The surface this nanobody covers is a run of strands and loops on a Lon N-terminal domain-containing protein from Saccharospirillum. It mixes hydrophobic side chains and exposed backbone with several acidic residues. All structures and binding effects described here come from models, and none is an experimental result.

Target: MPESRVRADERCALFPLDALLLPDATLPLQIFEPRYLMMVSRCMREDDGFVVLLGEPEPGHKVIGCWGKIIDFGQLDNGLLGITVAGLCRVQVSDVDKDATGLWWGSVQPLEEIAADEHAVADWQQHYQPLLEALLDHPYLANQVGIDLQRPLSALHQLMGWLPLERRMKQRLLDENDLVERCVQLDRMLSDMAGVDV

Starting binder: QVQLVESGGGLVQAGASLRLSCAASGSFTIGGNQVVGWYRQAPGKQRELVAAIDSIAPGTNYADSVKGRFTISRDRAKNMVYLQMNSLKPEDTAVYYCNFNVYGWKNEKTSWGQGTQVTVSS

Folding the sequences together gives this model.
């Protein structure tokens, strides 16, 4: 079994993105910058992970990210490296700095999750079923959407990763340690968005 | 479907500048990162990456042969990506293509434009 937890106080590479990764979800990425190509190479060689952050970290501040590992990779027809990252653990990141290549590093503390009530999770999956099915039928995401309706927790986290939420909303979902509360917060966010003229 | 249209090529003297434009229609943000790149292909050669830019995170990459001379940029509001080419050399002669991918990497071909010819005479 792959190791699913990072050790407390471990130094991890940080990858700032405008993309939300939660535990038990996946994130497809295209890698083209030299610093991240080297990070990916090292992680594959050493069977190590890295932290996905929503935006660049600020020295002197703590932030929550998702530690994950590369589970698949390939080359696109344009020659860029594609990877799929599996989210394994939410982490608090501190003591951030850059190395000579410009790659951010930080010390991590694994965060605990509130155990999900299976009935509540199933109810929330049913509530979000129209959105889940829209993603499964999405004309541009076929075969990489990462939603498995037989795994409600994973499906809900995957949904949250695909939705076009503002970065601050994504961070609020990532900061929450209770899946049921994430679903409540998402429902409020979507209701507020529906009330806004486009 | 994302459709890409390149423009701005032409015949110029060595040392001149050109600005290539790539208009993308039908693109939108969903999951993953968005990467736009300029590529070129000279006769008898493989297509090579010239420059790439991320939609959100800071970062660009350039081929060594163009660093300091070429600049990639974007206008997100207009869905435009630009390649400013300064101090052009005869070896920059090629068909230039833009390439766009917003939906992940697996089981998908990226979108390519039709290309625009750049010819640099000595």

Residues are numbered sequentially along each chain, without an antibody numbering scheme. Every mutation is in the binder, and each design is made from the running best and compared with it.

The first design has serine in place of Phe28, leucine in place of Ile53 and lysine in place of Gly59. Phe28 has no steady contact, while the other two graze target Phe32, with Gly59 also brushing Glu33. The set is predicted to impair binding. Lys59 forms a salt bridge with target Glu33 but sits near Arg35, and binder Tyr39 and Asn61 lose hydrogen bonds. Repulsion and those losses may outweigh the new bridge.

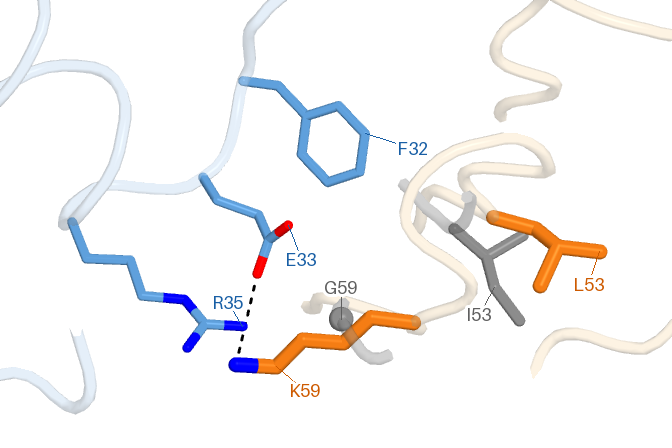
Lysine at 59 and leucine at 53 near target Phe32, Glu33 and Arg35, with old side chains gray, new ones orange and target residues blue. In every panel, a dashed line is a polar contact in that particular model; the description keeps to bonds found in a majority of the models.

Next come leucine in place of Val35, which packs against target Gln30, Phe32 and Leu80, and arginine in place of Asn99, which hydrogen-bonds to target Asn78. The pair is expected to reduce affinity sharply. No reliable pose emerges, so crowding by the larger side chains is only a guess.

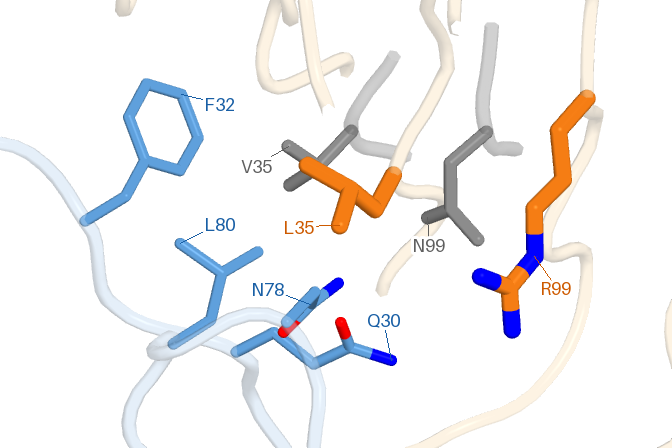
Leucine at 35 and arginine at 99, with target Gln30, Phe32, Asn78 and Leu80.

In CDR3, tryptophan goes in place of Tyr103 and threonine in place of Asn107. The tyrosine rests on target Tyr140 and Leu141 and bonds through its backbone to Gln144; the asparagine grazes Asn143. This design is predicted to improve binding and becomes the running best. The pose shifts, and Trp103 settles on target Pro28, Leu29, Gln30, Leu76 and Gly82, hydrogen-bonding to the backbone of Leu29 and Ile83. Thr107 bonds to the backbone of target Asn143. The indole, a broad ring with a hydrogen-bond donor, plausibly suits this patch, though either mutation may contribute.

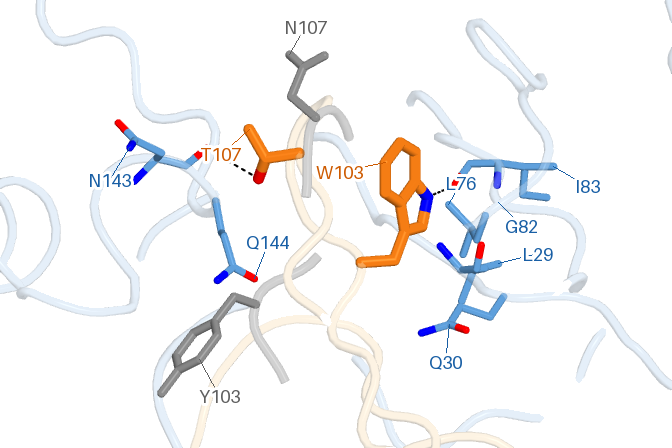
Tryptophan at 103 and threonine at 107 by target Leu29, Leu76, Ile83 and Asn143, with the old binder laid onto the new pose.

The following design puts leucine in place of Pro58, which brushes target Pro16 and Glu33, and asparagine in place of Thr110, which lies against target Asp77. Together they are predicted to stabilize the complex, and both are carried forward. Leu58 packs against target Pro16, Leu17, Asp18, Gly55 and Glu56, while Asn110 stays on Asp77. The added packing in CDR2 is the likelier explanation.

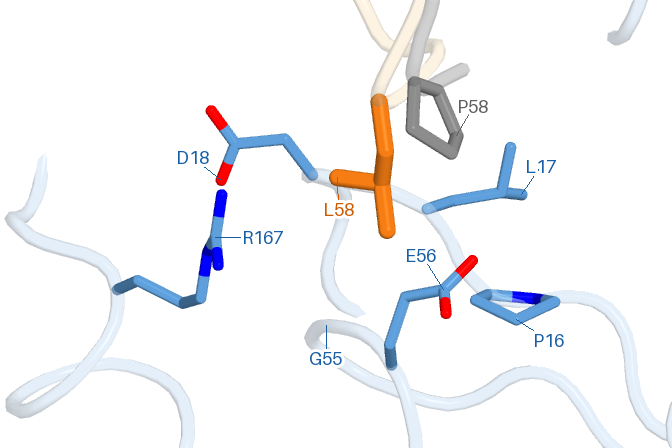
Leucine at 58 among target Pro16, Leu17, Asp18, Gly55 and Glu56.

Proline is then tried in place of Gly32, with glutamate in place of Ile56. The glycine skims target Gln144 and Trp162; the isoleucine packs on Ala19 and Leu29 and shares a backbone hydrogen bond with Asp18. The result is predicted to be severely damaging. Pro32 reaches target Ala19 and Leu29, but Glu56 loses the backbone bond and brings negative charge close to Asp18. Repulsion is a likely cause, and proline may also constrain CDR1.

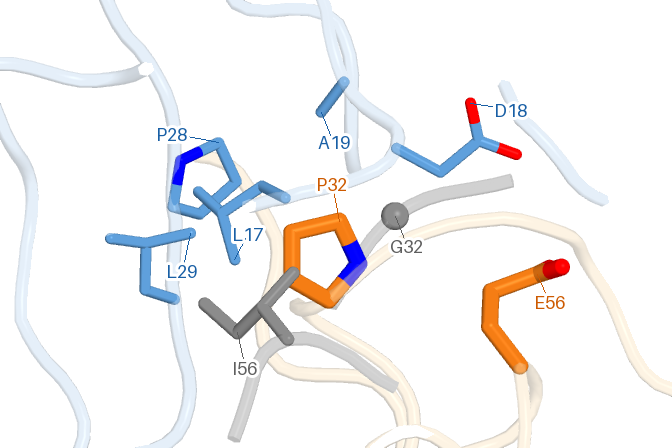
Glutamate at 56 and proline at 32 near target Asp18, Ala19 and Leu29, with the old binder laid onto the new pose.

Another design has serine in place of Thr29, arginine in place of Ile56 and glutamine in place of Ala57. Thr29 grazes target Tyr140 and Gln144, Ile56 holds the contacts just described, and Ala57 brushes target Leu17. The trio is expected to enhance affinity and becomes the running best. Gln57 packs on target Leu17 and Phe32 and bonds to the backbone of Gln30. Arg56 keeps the backbone bond to target Asp18, and Ser29 has no steady contact. Glutamine's reach may help, as may positive charge near the aspartate, although no salt bridge appears.

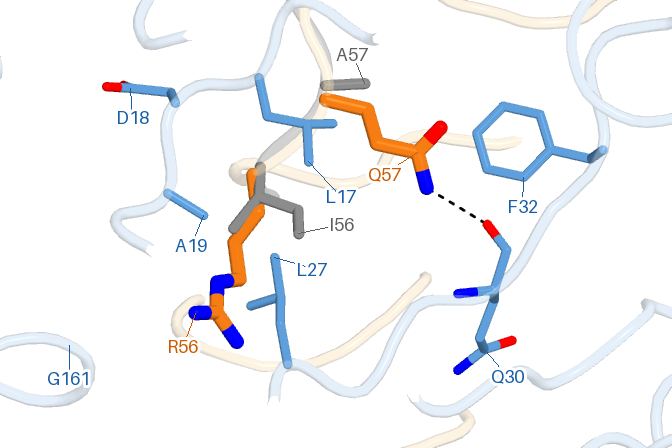
Arginine at 56 and glutamine at 57 with target Leu17, Asp18, Gln30 and Phe32.

Isoleucine now goes in place of Arg56, which touches target Asp18 and Ala19, and valine in place of Leu58, which sits on target Pro16, Leu17 and Gly55. A large drop in affinity is expected. Ile56 keeps the backbone bond and regains target Leu29, but Val58 makes no steady contact. Valine is probably too short, though losing the arginine may matter too.

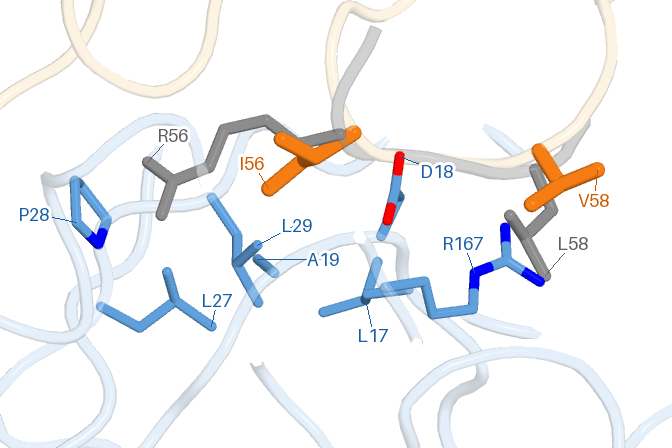
Isoleucine at 56 and valine at 58 near target Leu17, Asp18, Ala19 and Leu29.

In CDR1, phenylalanine is placed at 31, in place of a glycine with no steady contact, and aspartate in place of Asn33, which leans on target Trp162. The mutations are predicted to be tolerated, with about the same binding, so the running best stays. Phe31 packs on target Leu135, Leu141 and Trp162, while Asp33 moves to Leu29 and bonds with Gln30. The contacts do not explain why these additions bring no gain.

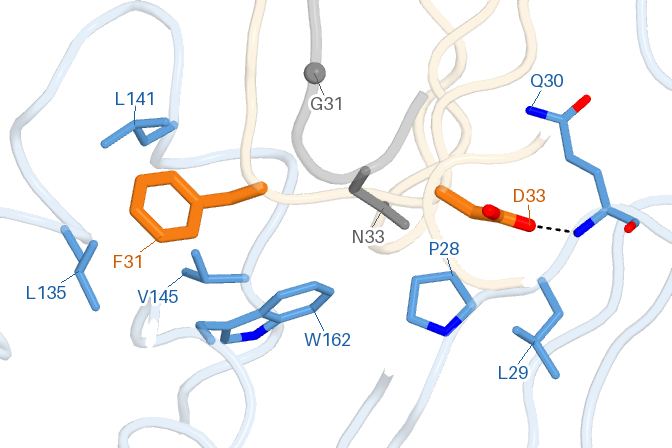
Phenylalanine at 31 and aspartate at 33 with target Leu29, Gln30, Leu135, Leu141 and Trp162.

Phenylalanine in place of the noncontacting Gly31 is next paired with proline in place of Trp105. This tryptophan covers target Thr26, Ile71, Thr84, Gln144 and Gly146, and shares a backbone hydrogen bond with Gln144. The design is predicted to destabilize the complex. Phe31 finds no steady partner, and Pro105 touches only target Gln144. Proline lacks both the broad ring and a backbone NH, which likely explains the loss.

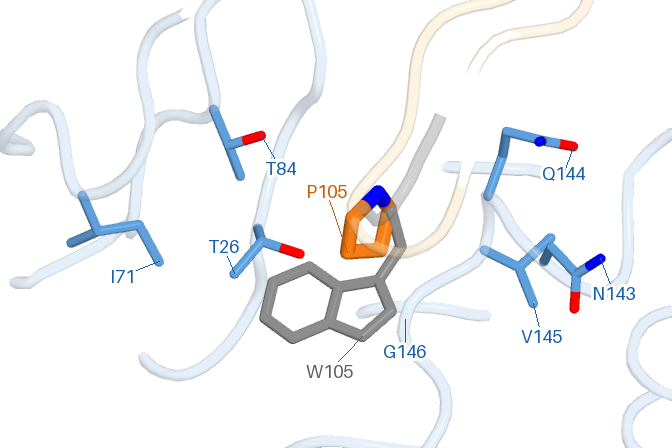
Proline at 105 near target Thr26, Ile71, Thr84 and Gln144.

The next mutations are histidine in place of Gly59, tyrosine in place of Val102 and arginine in place of Thr107. The old residues respectively graze target Glu33, pack on Gln144 and bond to the backbone of Asn143. Binding is predicted to be impaired. His59 bonds to target Glu56 and Tyr102 meets Tyr140, but Arg107 only packs on Asn143, and binder Val35 and Asn61 lose contacts with target Phe32. The new contacts apparently fail to repay these losses.

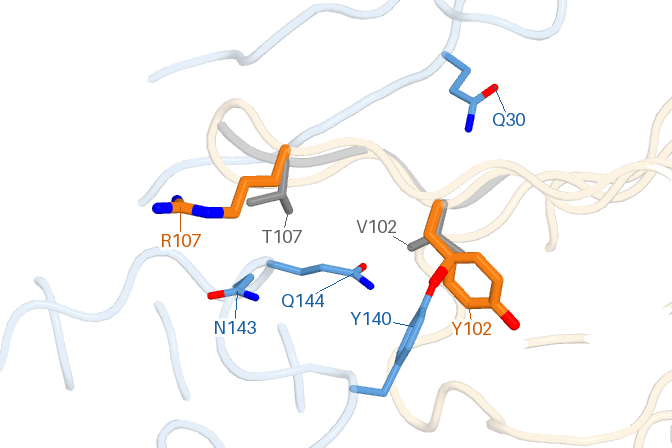
Tyrosine at 102 and arginine at 107 by target Tyr140, Asn143 and Gln144.

Aspartate in place of Asn33, the neighbor of target Trp162, is combined with proline in place of Trp105, which spans target Thr26, Ile71 and Thr84. This is expected to reduce affinity. Asp33 bonds through its backbone to target Gln144, Pro105 again touches only that residue, and binder Thr107 leaves Asn143. Since Asp33 was tolerated alongside Phe31, suspicion falls on the proline.

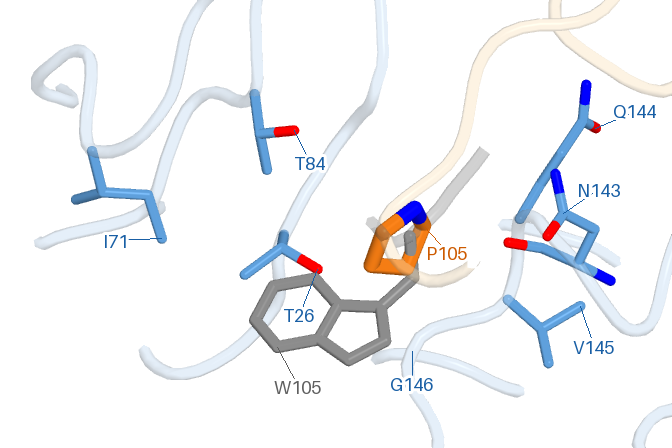
Proline at 105 with target Thr26, Thr84, Asn143 and Gln144.

Back in CDR2, isoleucine goes in place of Leu58, which rests on target Pro16, Leu17 and Gly55, and tyrosine in place of Gly59, which skims target Glu33. These are predicted to destabilize the complex greatly. Ile58 touches target Leu17 and Asp18 but misses Pro16 and Gly55, and Tyr59 lies on Glu33 and Tyr36. Binder Asn99 loses its bond to target Asn78. Altered branching and the loss of a flexible glycine may both disturb the loop.

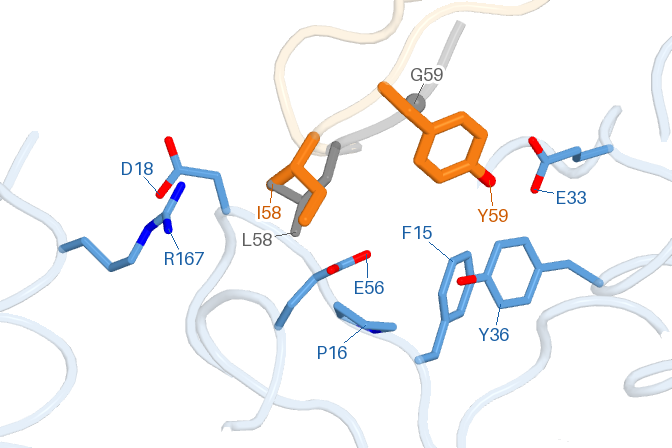
Isoleucine at 58 and tyrosine at 59 with target Pro16, Asp18, Glu33 and Tyr36.

A further design carries phenylalanine in place of Ser29, aspartate in place of Asn33 and proline in place of Trp105. The serine has no steady contact, the asparagine meets target Trp162, and the tryptophan covers its patch around Thr84. The combination is predicted to impair binding heavily. Asp33 bonds to target Gln30, Pro105 retains only Gln144, and Phe29 finds no partner. The drop exceeds that for Asp33 and Pro105 alone, implicating Phe29 for reasons the contacts leave unclear.

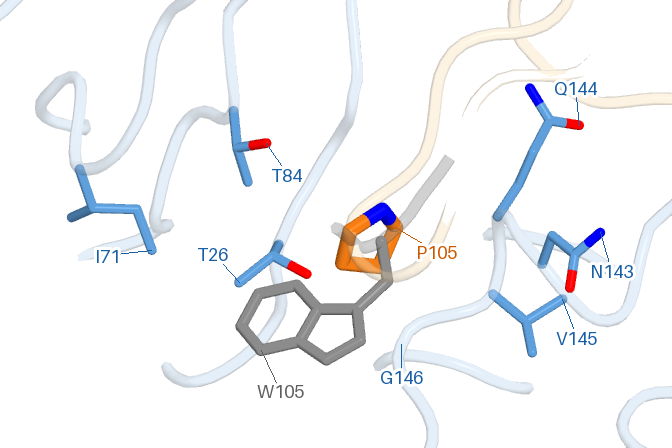
Proline at 105 beside target Ile71, Thr84, Gln144 and Gly146.

Threonine is tried in place of Leu58, with tyrosine in place of Asn101. The leucine packs on target Pro16, Leu17 and Gly55; the asparagine hydrogen-bonds to target Gln30 through backbone and side chain and touches Asn78. Affinity is expected to fall steeply, and no dependable pose is found. Threonine may be too short and polar, or tyrosine too bulky.

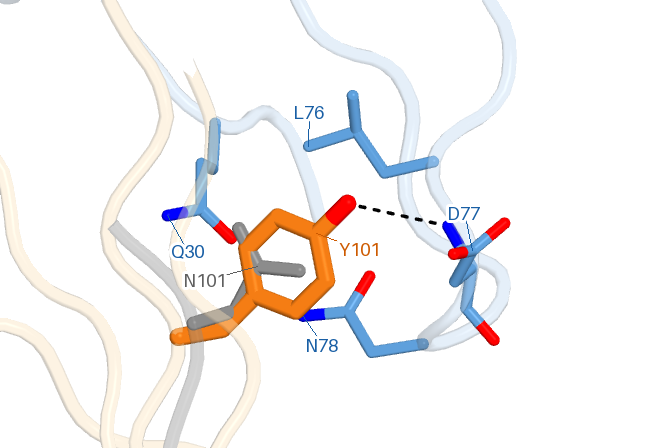
Tyrosine at 101 with target Gln30, Leu76, Asp77 and Asn78.

Next, isoleucine goes in place of Phe28, which grazes target Tyr140, and tyrosine in place of Trp103, which lies among target Pro28, Leu29, Leu76 and Ile83. The predicted damage is large. Ile28 has no steady contact. Tyr103 moves to target His138, Tyr140 and Leu141, and binder Trp105 shifts toward Pro28, Asp72 and Phe73. This resembles the starting arrangement, suggesting that tryptophan at 103 sets the register of CDR3.

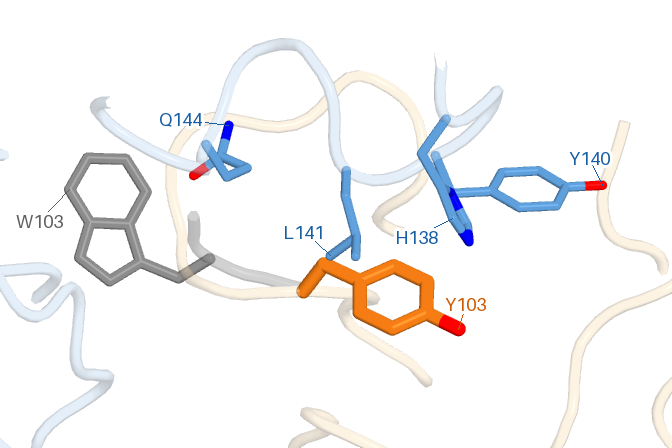
Tyrosine at 103 by target His138, Tyr140 and Leu141, with the old binder laid onto the new pose.

Phenylalanine in place of Ser27, which hydrogen-bonds to target Tyr140, is joined by isoleucine in place of Leu58, which contacts target Pro16, Leu17 and Gly55. The pair is predicted to be damaging. Ile58 keeps all three partners this time, whereas Phe27 loses the hydrogen bond and only brushes Tyr140. The missing hydroxyl may be responsible, though isoleucine could still fit less well.

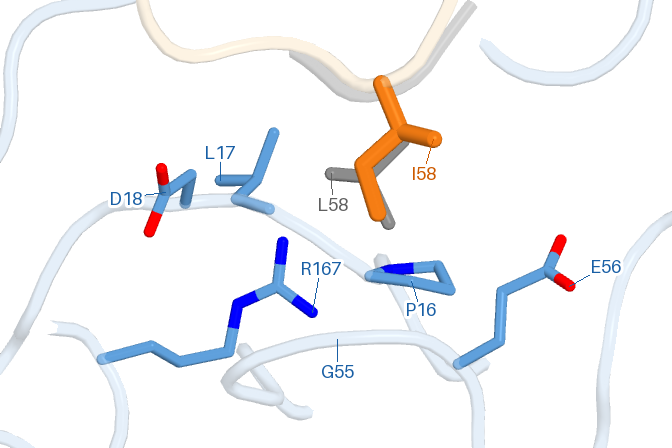
Isoleucine at 58 with target Pro16, Leu17 and Gly55.

Phenylalanine in place of Gly31 and aspartate in place of Asn33 return, with leucine in place of Lys109. Gly31 has no steady contact, Asn33 touches target Trp162, and Lys109 skims target Pro139, Tyr140 and Gln144. This design is predicted to destabilize the complex severely, and it yields no trustworthy pose. The first two mutations were tolerated together, so Leu109 is the likely cause, although the lysine's light contacts do not explain why.

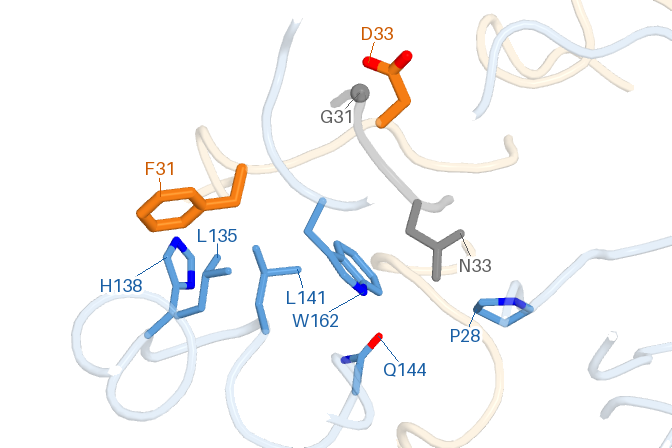
Phenylalanine at 31 and aspartate at 33 near target Leu135, Leu141 and Trp162, with the variant laid onto the earlier design's pose.

The best design overall carries Ser29, Arg56, Gln57, Leu58, Trp103, Thr107 and Asn110. It is predicted to bind far better than the starting nanobody, and its interface is modelled with confidence.

Final binder: QVQLVESGGGLVQAGASLRLSCAASGSFSIGGNQVVGWYRQAPGKQRELVAAIDSRQLGTNYADSVKGRFTISRDRAKNMVYLQMNSLKPEDTAVYYCNFNVWGWKTEKNSWGQGTQVTVSS

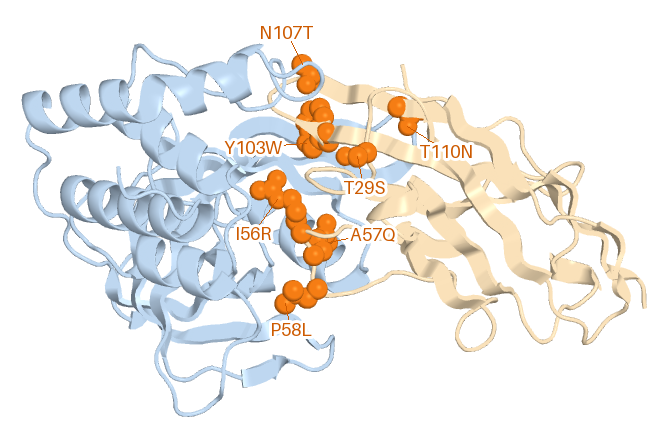
The final complex, with the target pale blue, the binder pale orange and side chains that differ from the start as orange spheres.

The predictions favor a binder with two tryptophans in CDR3: one at 103 on the target strands around Leu29, Leu76 and Ile83, and one at 105 across target Thr26, Ile71 and Thr84. In CDR2 they favor leucine at 58 against target Pro16 and Leu17, glutamine at 57 reaching the Gln30 backbone, and arginine at 56 beside Asp18. Small polar residues complete the interface, with binder Ser27, Asn99, Asn101 and Thr107 bonding to target Tyr140, Asn78, Gln30 and Asn143 respectively.

The models argue against an acid at binder position 56, beta-branched residues at 58, proline at 105, leucine at 109 and larger side chains at 35, 59, 99 or 101. Because mutations always came in groups, most of these preferences remain inferences about individual positions.